The binder covered a mostly helical surface of an ArsR family transcriptional regulator, where a short stretch near the N-terminus met the lysine-rich C-terminal region. Nothing here was measured, and all structures and outcomes were predictions.

Target sequence: MKIIEIMKVLGDENRLRILNLLYNSDLLCVCDIEEVLKLSQSNTSRHLNKLKILNLINSEKKAQWVYYNINRKKLEKYTFIGEILKNLNDEIFKKDVRNLKIYLKNKKKC

Starting antibody Fv: VH: QVQLVQSGAELKKPGASVKLSCKASGYTLTFLSSSWVKQATGQGLEWIGEILYQYGLTYYNEKFKGRATLTADKSTSTAYMELRSLRSEDSAVYFCARSRRFTAFEIWGTGTTVTVSS VL: DIQMTQSPSSLSASVGDRVTITCKASDHIKKNLAWYQQKPGQAPRLLISGASTLKTGVPSRFSGSGTGKDYTLTISSLQPEDFATYYCQQSAEDTTTFGGGTKVEIK

Binder residues carry H: (heavy) or L: (light) and are numbered sequentially along each chain; target residues have no prefix. Each step mutated the best design so far, called the template.

Step 1 combined L to G at position H:57 with R to I at position H:100, and predicted binding got worse. H:R100 had formed a salt bridge with D26, while H:L57 had grazed K94 and R98. The variant had no reliable pose, so the missing charge pair was only a possible cause.

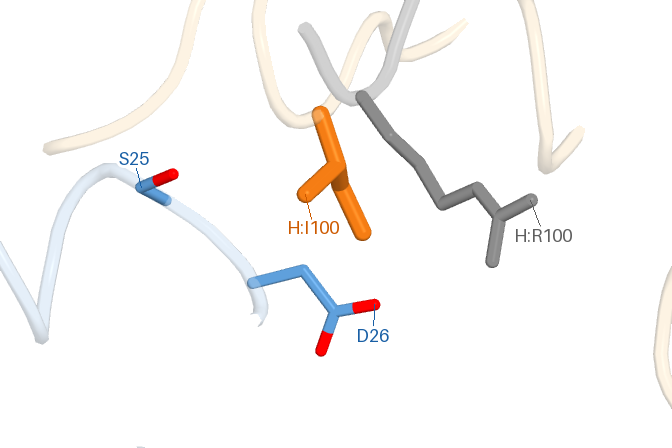
R to I at position H:100 beside S25 and D26, with the old side chain gray, the new one orange and target residues blue. Dashes in these pictures mark polar contacts in a single prediction; the discussion ignores those that don't recur across predictions.

In step 2, L to Y at position H:29, E to V at position H:50 and E to D at position L:93 reduced predicted binding. H:L29 had rested against L75, and the backbone of L:E93 had hydrogen-bonded to K105. No trustworthy complex emerged, but valine could not have kept the salt bridge from H:E50 to K101.

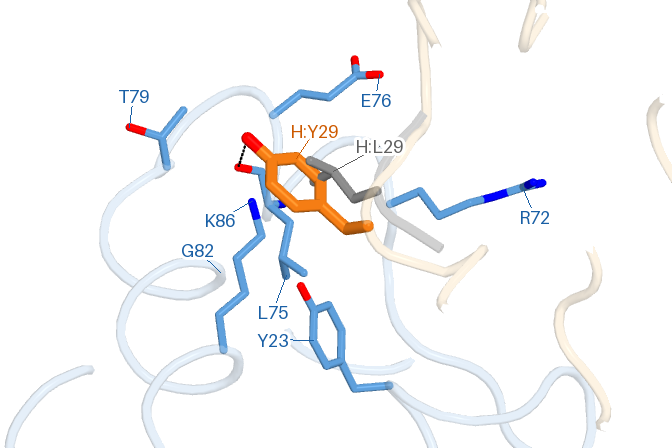
L to Y at position H:29, with Y23, R72, L75 and E76.

The step 3 variant, L to F at position H:29 with K to G at position L:30, was a worse predicted binder than the template. Its placement was uncertain. Glycine removed the side chain that had hydrogen-bonded to N106, and a rigid ring may have fitted poorly beside L75.

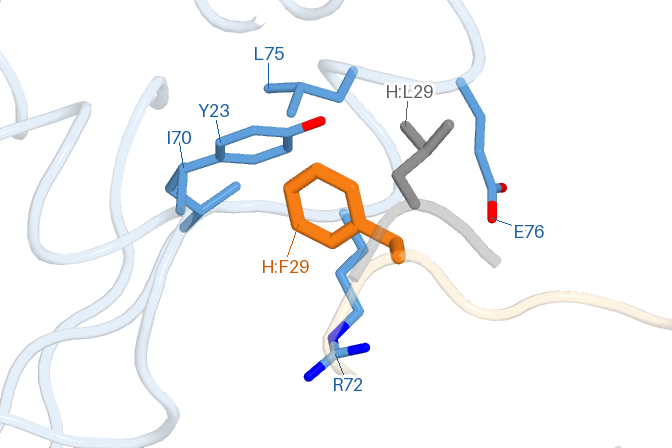
L to F at position H:29, with I70, R72 and L75.

Following Q to R at position H:54 and K to S at position L:30 in step 4, the target was expected to be bound worse than by the template. H:Q54 had hydrogen-bonded to N24 and the L85 backbone, and L:K30 to N106. Changing side-chain length may have disturbed these bonds, though no dependable pose was available to check.

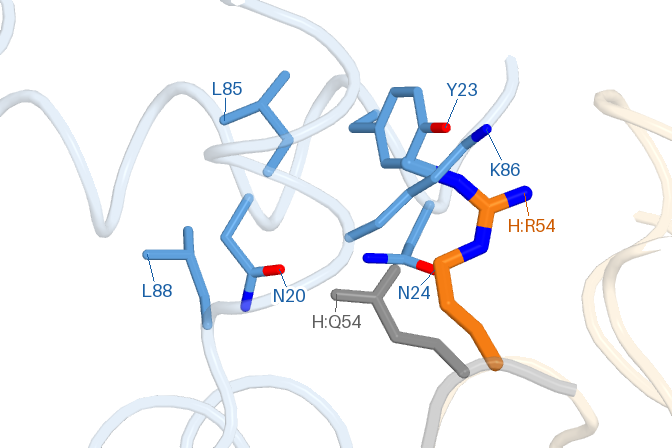
Q to R at position H:54, with N24, L85 and K86.

When it came to step 5, F to I at position H:31, Q to I at position H:54 and R to Y at position H:101, modelled binding worsened. H:F31 had lain against Y23 and K86, and H:R101 had reached L104 and the L27 backbone. Isoleucine lacked the hydrogen-bonding amide of H:Q54, but the unsettled pose left the cause open.

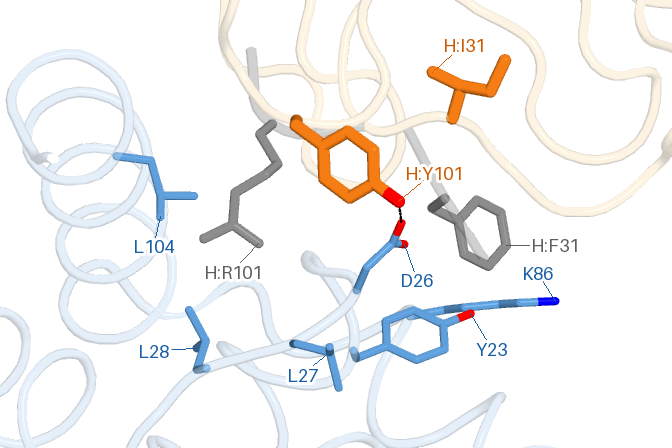
R to Y at position H:101 and F to I at position H:31, with Y23, L27, K86 and L104.

In step 6, R to H at position H:100 and N to Q at position L:32 left predicted binding about the same. Histidine only brushed D26, giving up the salt bridge. L:Q32 kept the bond to the K105 backbone and added packing there, while H:F102 gained contact with L100. Gains may have offset the loss, and the starting design remained the template.

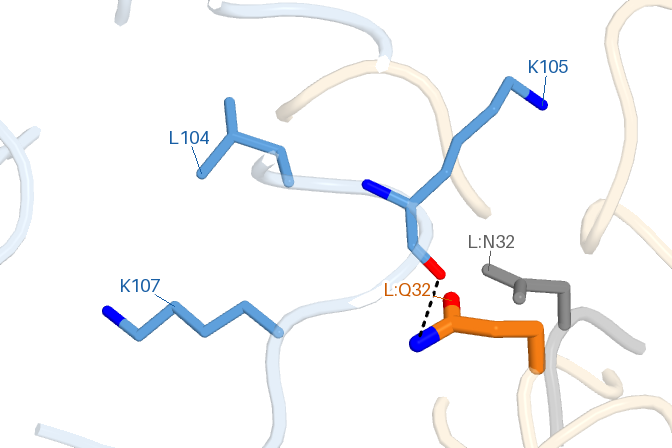
N to Q at position L:32, with L104, K105 and K107.

The step 7 variant, L to E at position H:29 with Y to M at position H:59, was computed to be a poorer binder than the template. It could not be placed with confidence. H:Y59 had only skimmed R98 and K101, and a carboxylate was plausibly a poor substitute for leucine against L75.

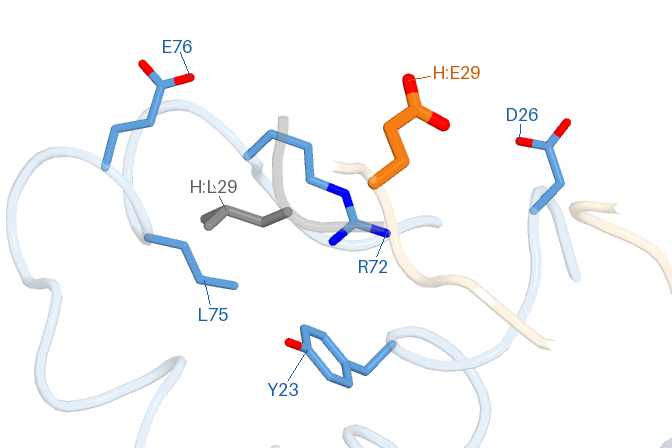
L to E at position H:29, with R72, L75 and E76.

After step 8, L to I at position H:57, R to N at position H:101 and S to G at position L:91, the target was predicted to be bound better. H:I57 turned a glancing contact with R98 into packing, and L:G91 kept the backbone bond to K105. H:N101 lost the bond to L27 but stayed against L104 and removed a positive charge near K107, possibly easing repulsion. All three mutations entered the template.

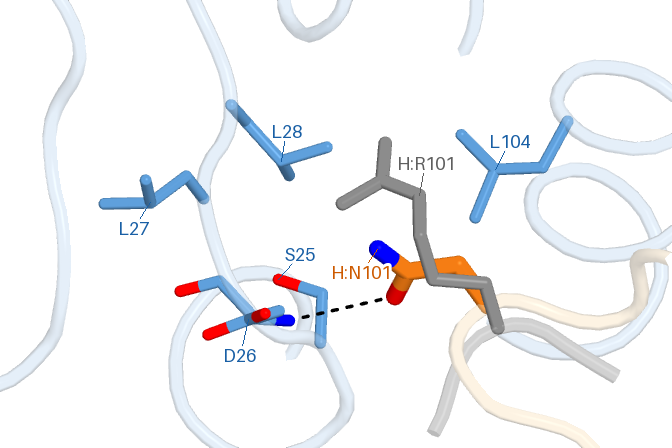
R to N at position H:101, with D26, L27 and L104.

As for step 9, K to I at position L:31, predicted binding stayed about where it was. The lysine had scarcely reached K108, and isoleucine made no lasting contact, suggesting a peripheral position. The mutation was not kept.

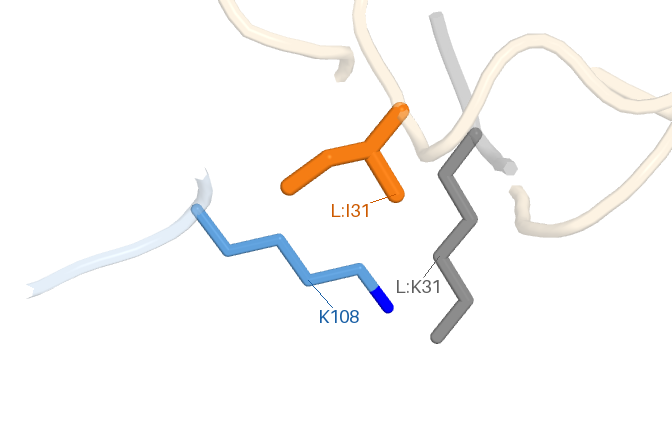
K to I at position L:31, with K108.

In step 10, E to W at position H:50 and Q to M at position H:54 sharply reduced predicted binding. H:E50 had paired with K101, and H:Q54 had leaned on N24. No credible pose remained. As with valine earlier, losing the acid opposite K101 was a plausible cost, here perhaps compounded by bulk.

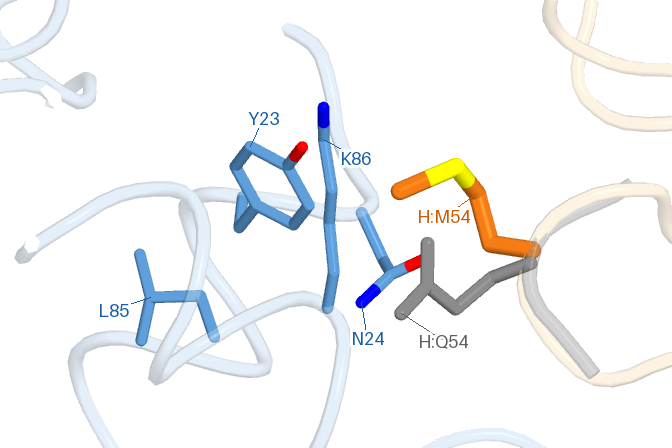
Q to M at position H:54, overlaid on the template's pose, with N24, L85 and K86.

The step 11 variant, N to K at position L:32 with E to S at position L:93, was a better predicted binder and became the template. L:N32 had bonded to the K105 backbone. The longer lysine reached the backbones of L104 and K107 and lay along K105 and N106, its amine probably suiting the carbonyls exposed at the helix end. L:S93 restored a backbone bond to K105 that had faded in the previous template. Elsewhere, H:I57 gained packing with K94, H:F102 with L100 and H:T103 with K105.

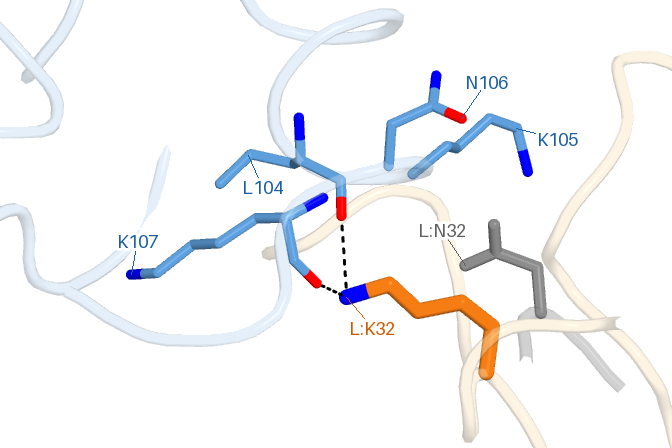
N to K at position L:32, with L104, K105, N106 and K107.

Following R to T at position H:100 and N to I at position H:101 in step 12, the target was expected to be bound less well. Threonine sat against S25 and D26 but could not form the salt bridge. H:I101, like the asparagine, hardly met L104, so apparently little compensated.

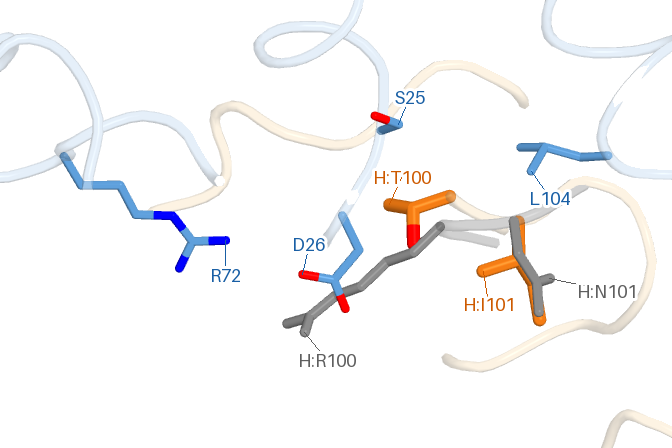
R to T at position H:100 and N to I at position H:101, with S25, D26 and L104.

With step 13, F to I at position H:102, S to P at position L:93 and D to W at position L:94, modelled binding got far worse. H:F102 had nestled against L100, K101 and L104. Its backbone and that of L:S93 had bonded to K105, which L:D94 had grazed. Ring loss, proline's rigidity or tryptophan's bulk could each have hurt, and the pose was too uncertain to say which.

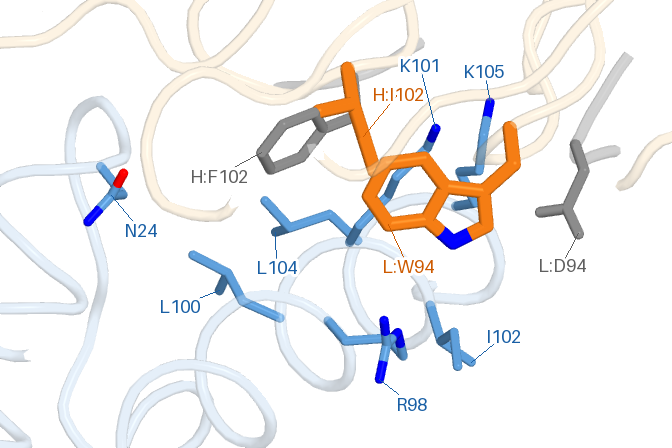
F to I at position H:102 and D to W at position L:94, overlaid on the template's pose, with L100, K101, L104 and K105.

In step 14, A to K at position L:92 and T to Y at position L:96 boosted predicted binding. Both small residues had made little or no contact. L:K92 now hydrogen-bonded to N106, which L:K30 released, and L:Y96 hydrogen-bonded to K105. Longer polar side chains seemed to bridge the gap to the helix, and both were carried forward.

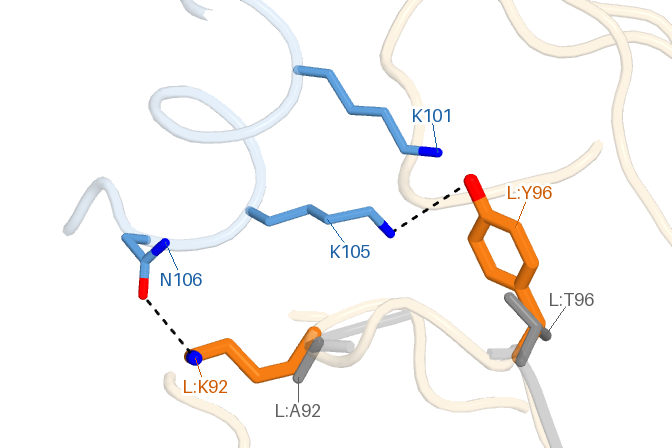
A to K at position L:92 and T to Y at position L:96, with K101, K105 and N106.

The step 15 variant, T to L at position H:103 alone, was computed to be a better binder than the template and replaced it. Both residues packed against K105, but leucine probably covered the lysine's hydrocarbon stem better. The gain came although L:K32 lost its bond to the L104 backbone.

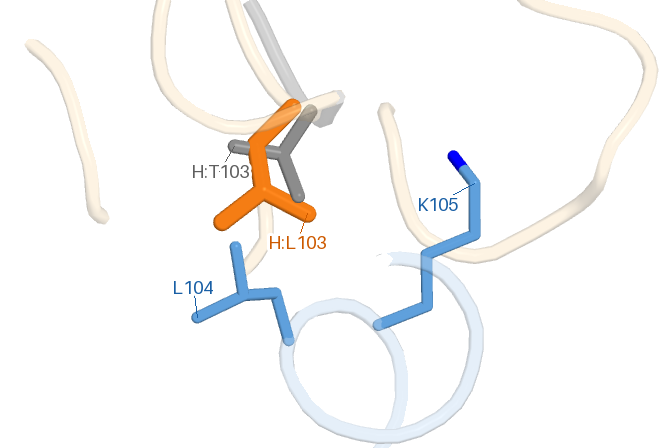
T to L at position H:103, with L104 and K105.

After step 16, L to G at position H:29, L to Q at position H:103 and G to R at position L:91, the target was predicted to be bound more weakly. H:Q103 traded packing on K105 for bonds to the L104 and K107 backbones, and L:R91 lost the backbone bond to K105. Neither residue at H:29 held a steady contact, but nearby H:L32 let go of N24 and S25. New packing by H:L52 on K101 and H:Q54 on N24 and V97 apparently fell short of compensating.

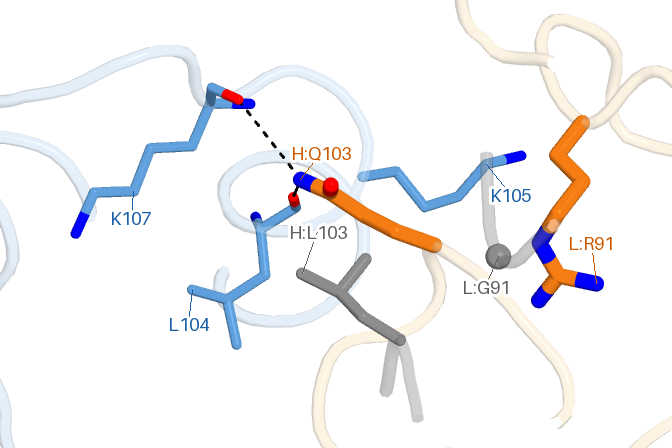
L to Q at position H:103 and G to R at position L:91, with L104, K105 and K107.

When it came to step 17, R to Q at position H:100 and K to Y at position L:92, predicted binding declined. L:Y92 kept the bond to N106 and added packing. The D26 salt bridge disappeared, although H:N101 gained hydrogen bonds to that residue. H:L32 also lost its backbone bond with N24 and its contact with L100, and L:K32 its packing on K105, so the cost may have been shared.

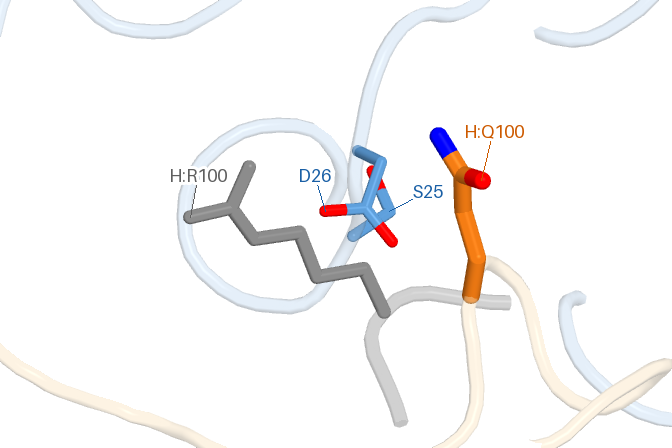
R to Q at position H:100, with S25 and D26.

In step 18, Y to N at position H:55 and F to L at position H:102 greatly reduced predicted binding. H:Y55 had hydrogen-bonded to N20 and the L88 backbone while lying against F93, K94 and V97; asparagine retained only K94. H:Q54 lost its bond to L85 and settled against N24. Because H:L102 preserved the contacts with K101 and K105, the missing tyrosine was the likelier cause.

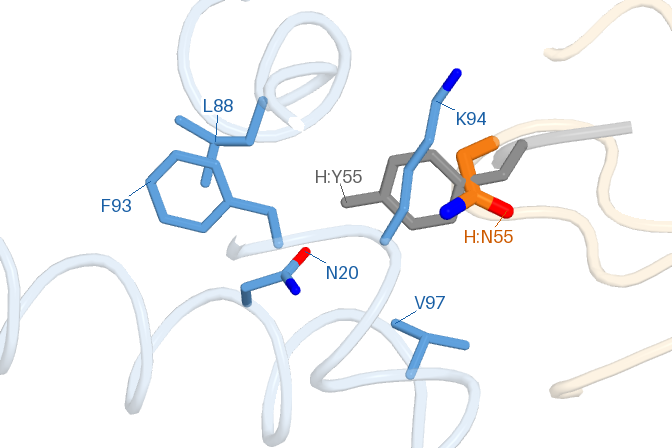
Y to N at position H:55, with N20, L88, F93, K94 and V97.

The best design came from step 15. It carried H:I57, H:N101, H:L103, L:K32, L:G91, L:K92, L:S93 and L:Y96, and was predicted to bind far better than the start, with a confidently modelled interface.

Final sequence: VH: QVQLVQSGAELKKPGASVKLSCKASGYTLTFLSSSWVKQATGQGLEWIGEILYQYGITYYNEKFKGRATLTADKSTSTAYMELRSLRSEDSAVYFCARSRNFLAFEIWGTGTTVTVSS VL: DIQMTQSPSSLSASVGDRVTITCKASDHIKKKLAWYQQKPGQAPRLLISGASTLKTGVPSRFSGSGTGKDYTLTISSLQPEDFATYYCQQGKSDTYTFGGGTKVEIK

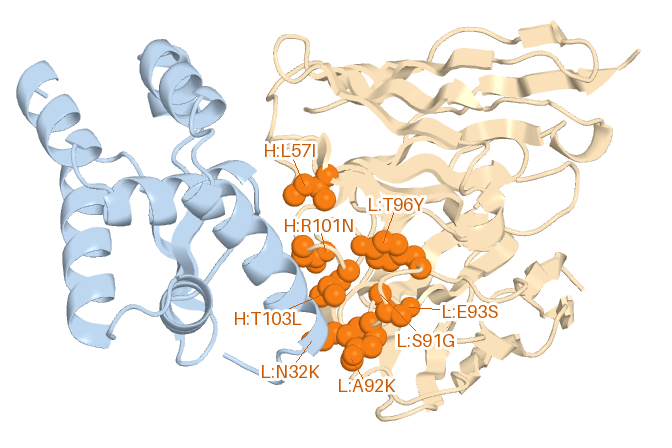
The whole final complex, with the target pale blue, the binder pale orange and side chains that differ from the start as orange spheres.

Overall, the predictions favored a binder that surrounded the helix end at K105. This meant a nonpolar side chain at H:103, the only gain isolated by a single mutation, along with long hydrogen-bonding side chains at L:32, L:92 and L:96, and backbone bonds from H:102, L:91 and L:93. Elsewhere they favored tyrosine at H:55 spanning N20 to V97, glutamine at H:54, hydrophobic packing at H:32, H:57 and H:102, and acids at H:50 and L:94 facing K101. Arginine at H:100 suited D26, although histidine was tolerated alongside a second mutation. The changes to avoid, all inferred from combined mutations, were shrinking H:Y55, removing the acids opposite K101, placing arginine at H:101 or L:91, and disturbing the backbones around K105.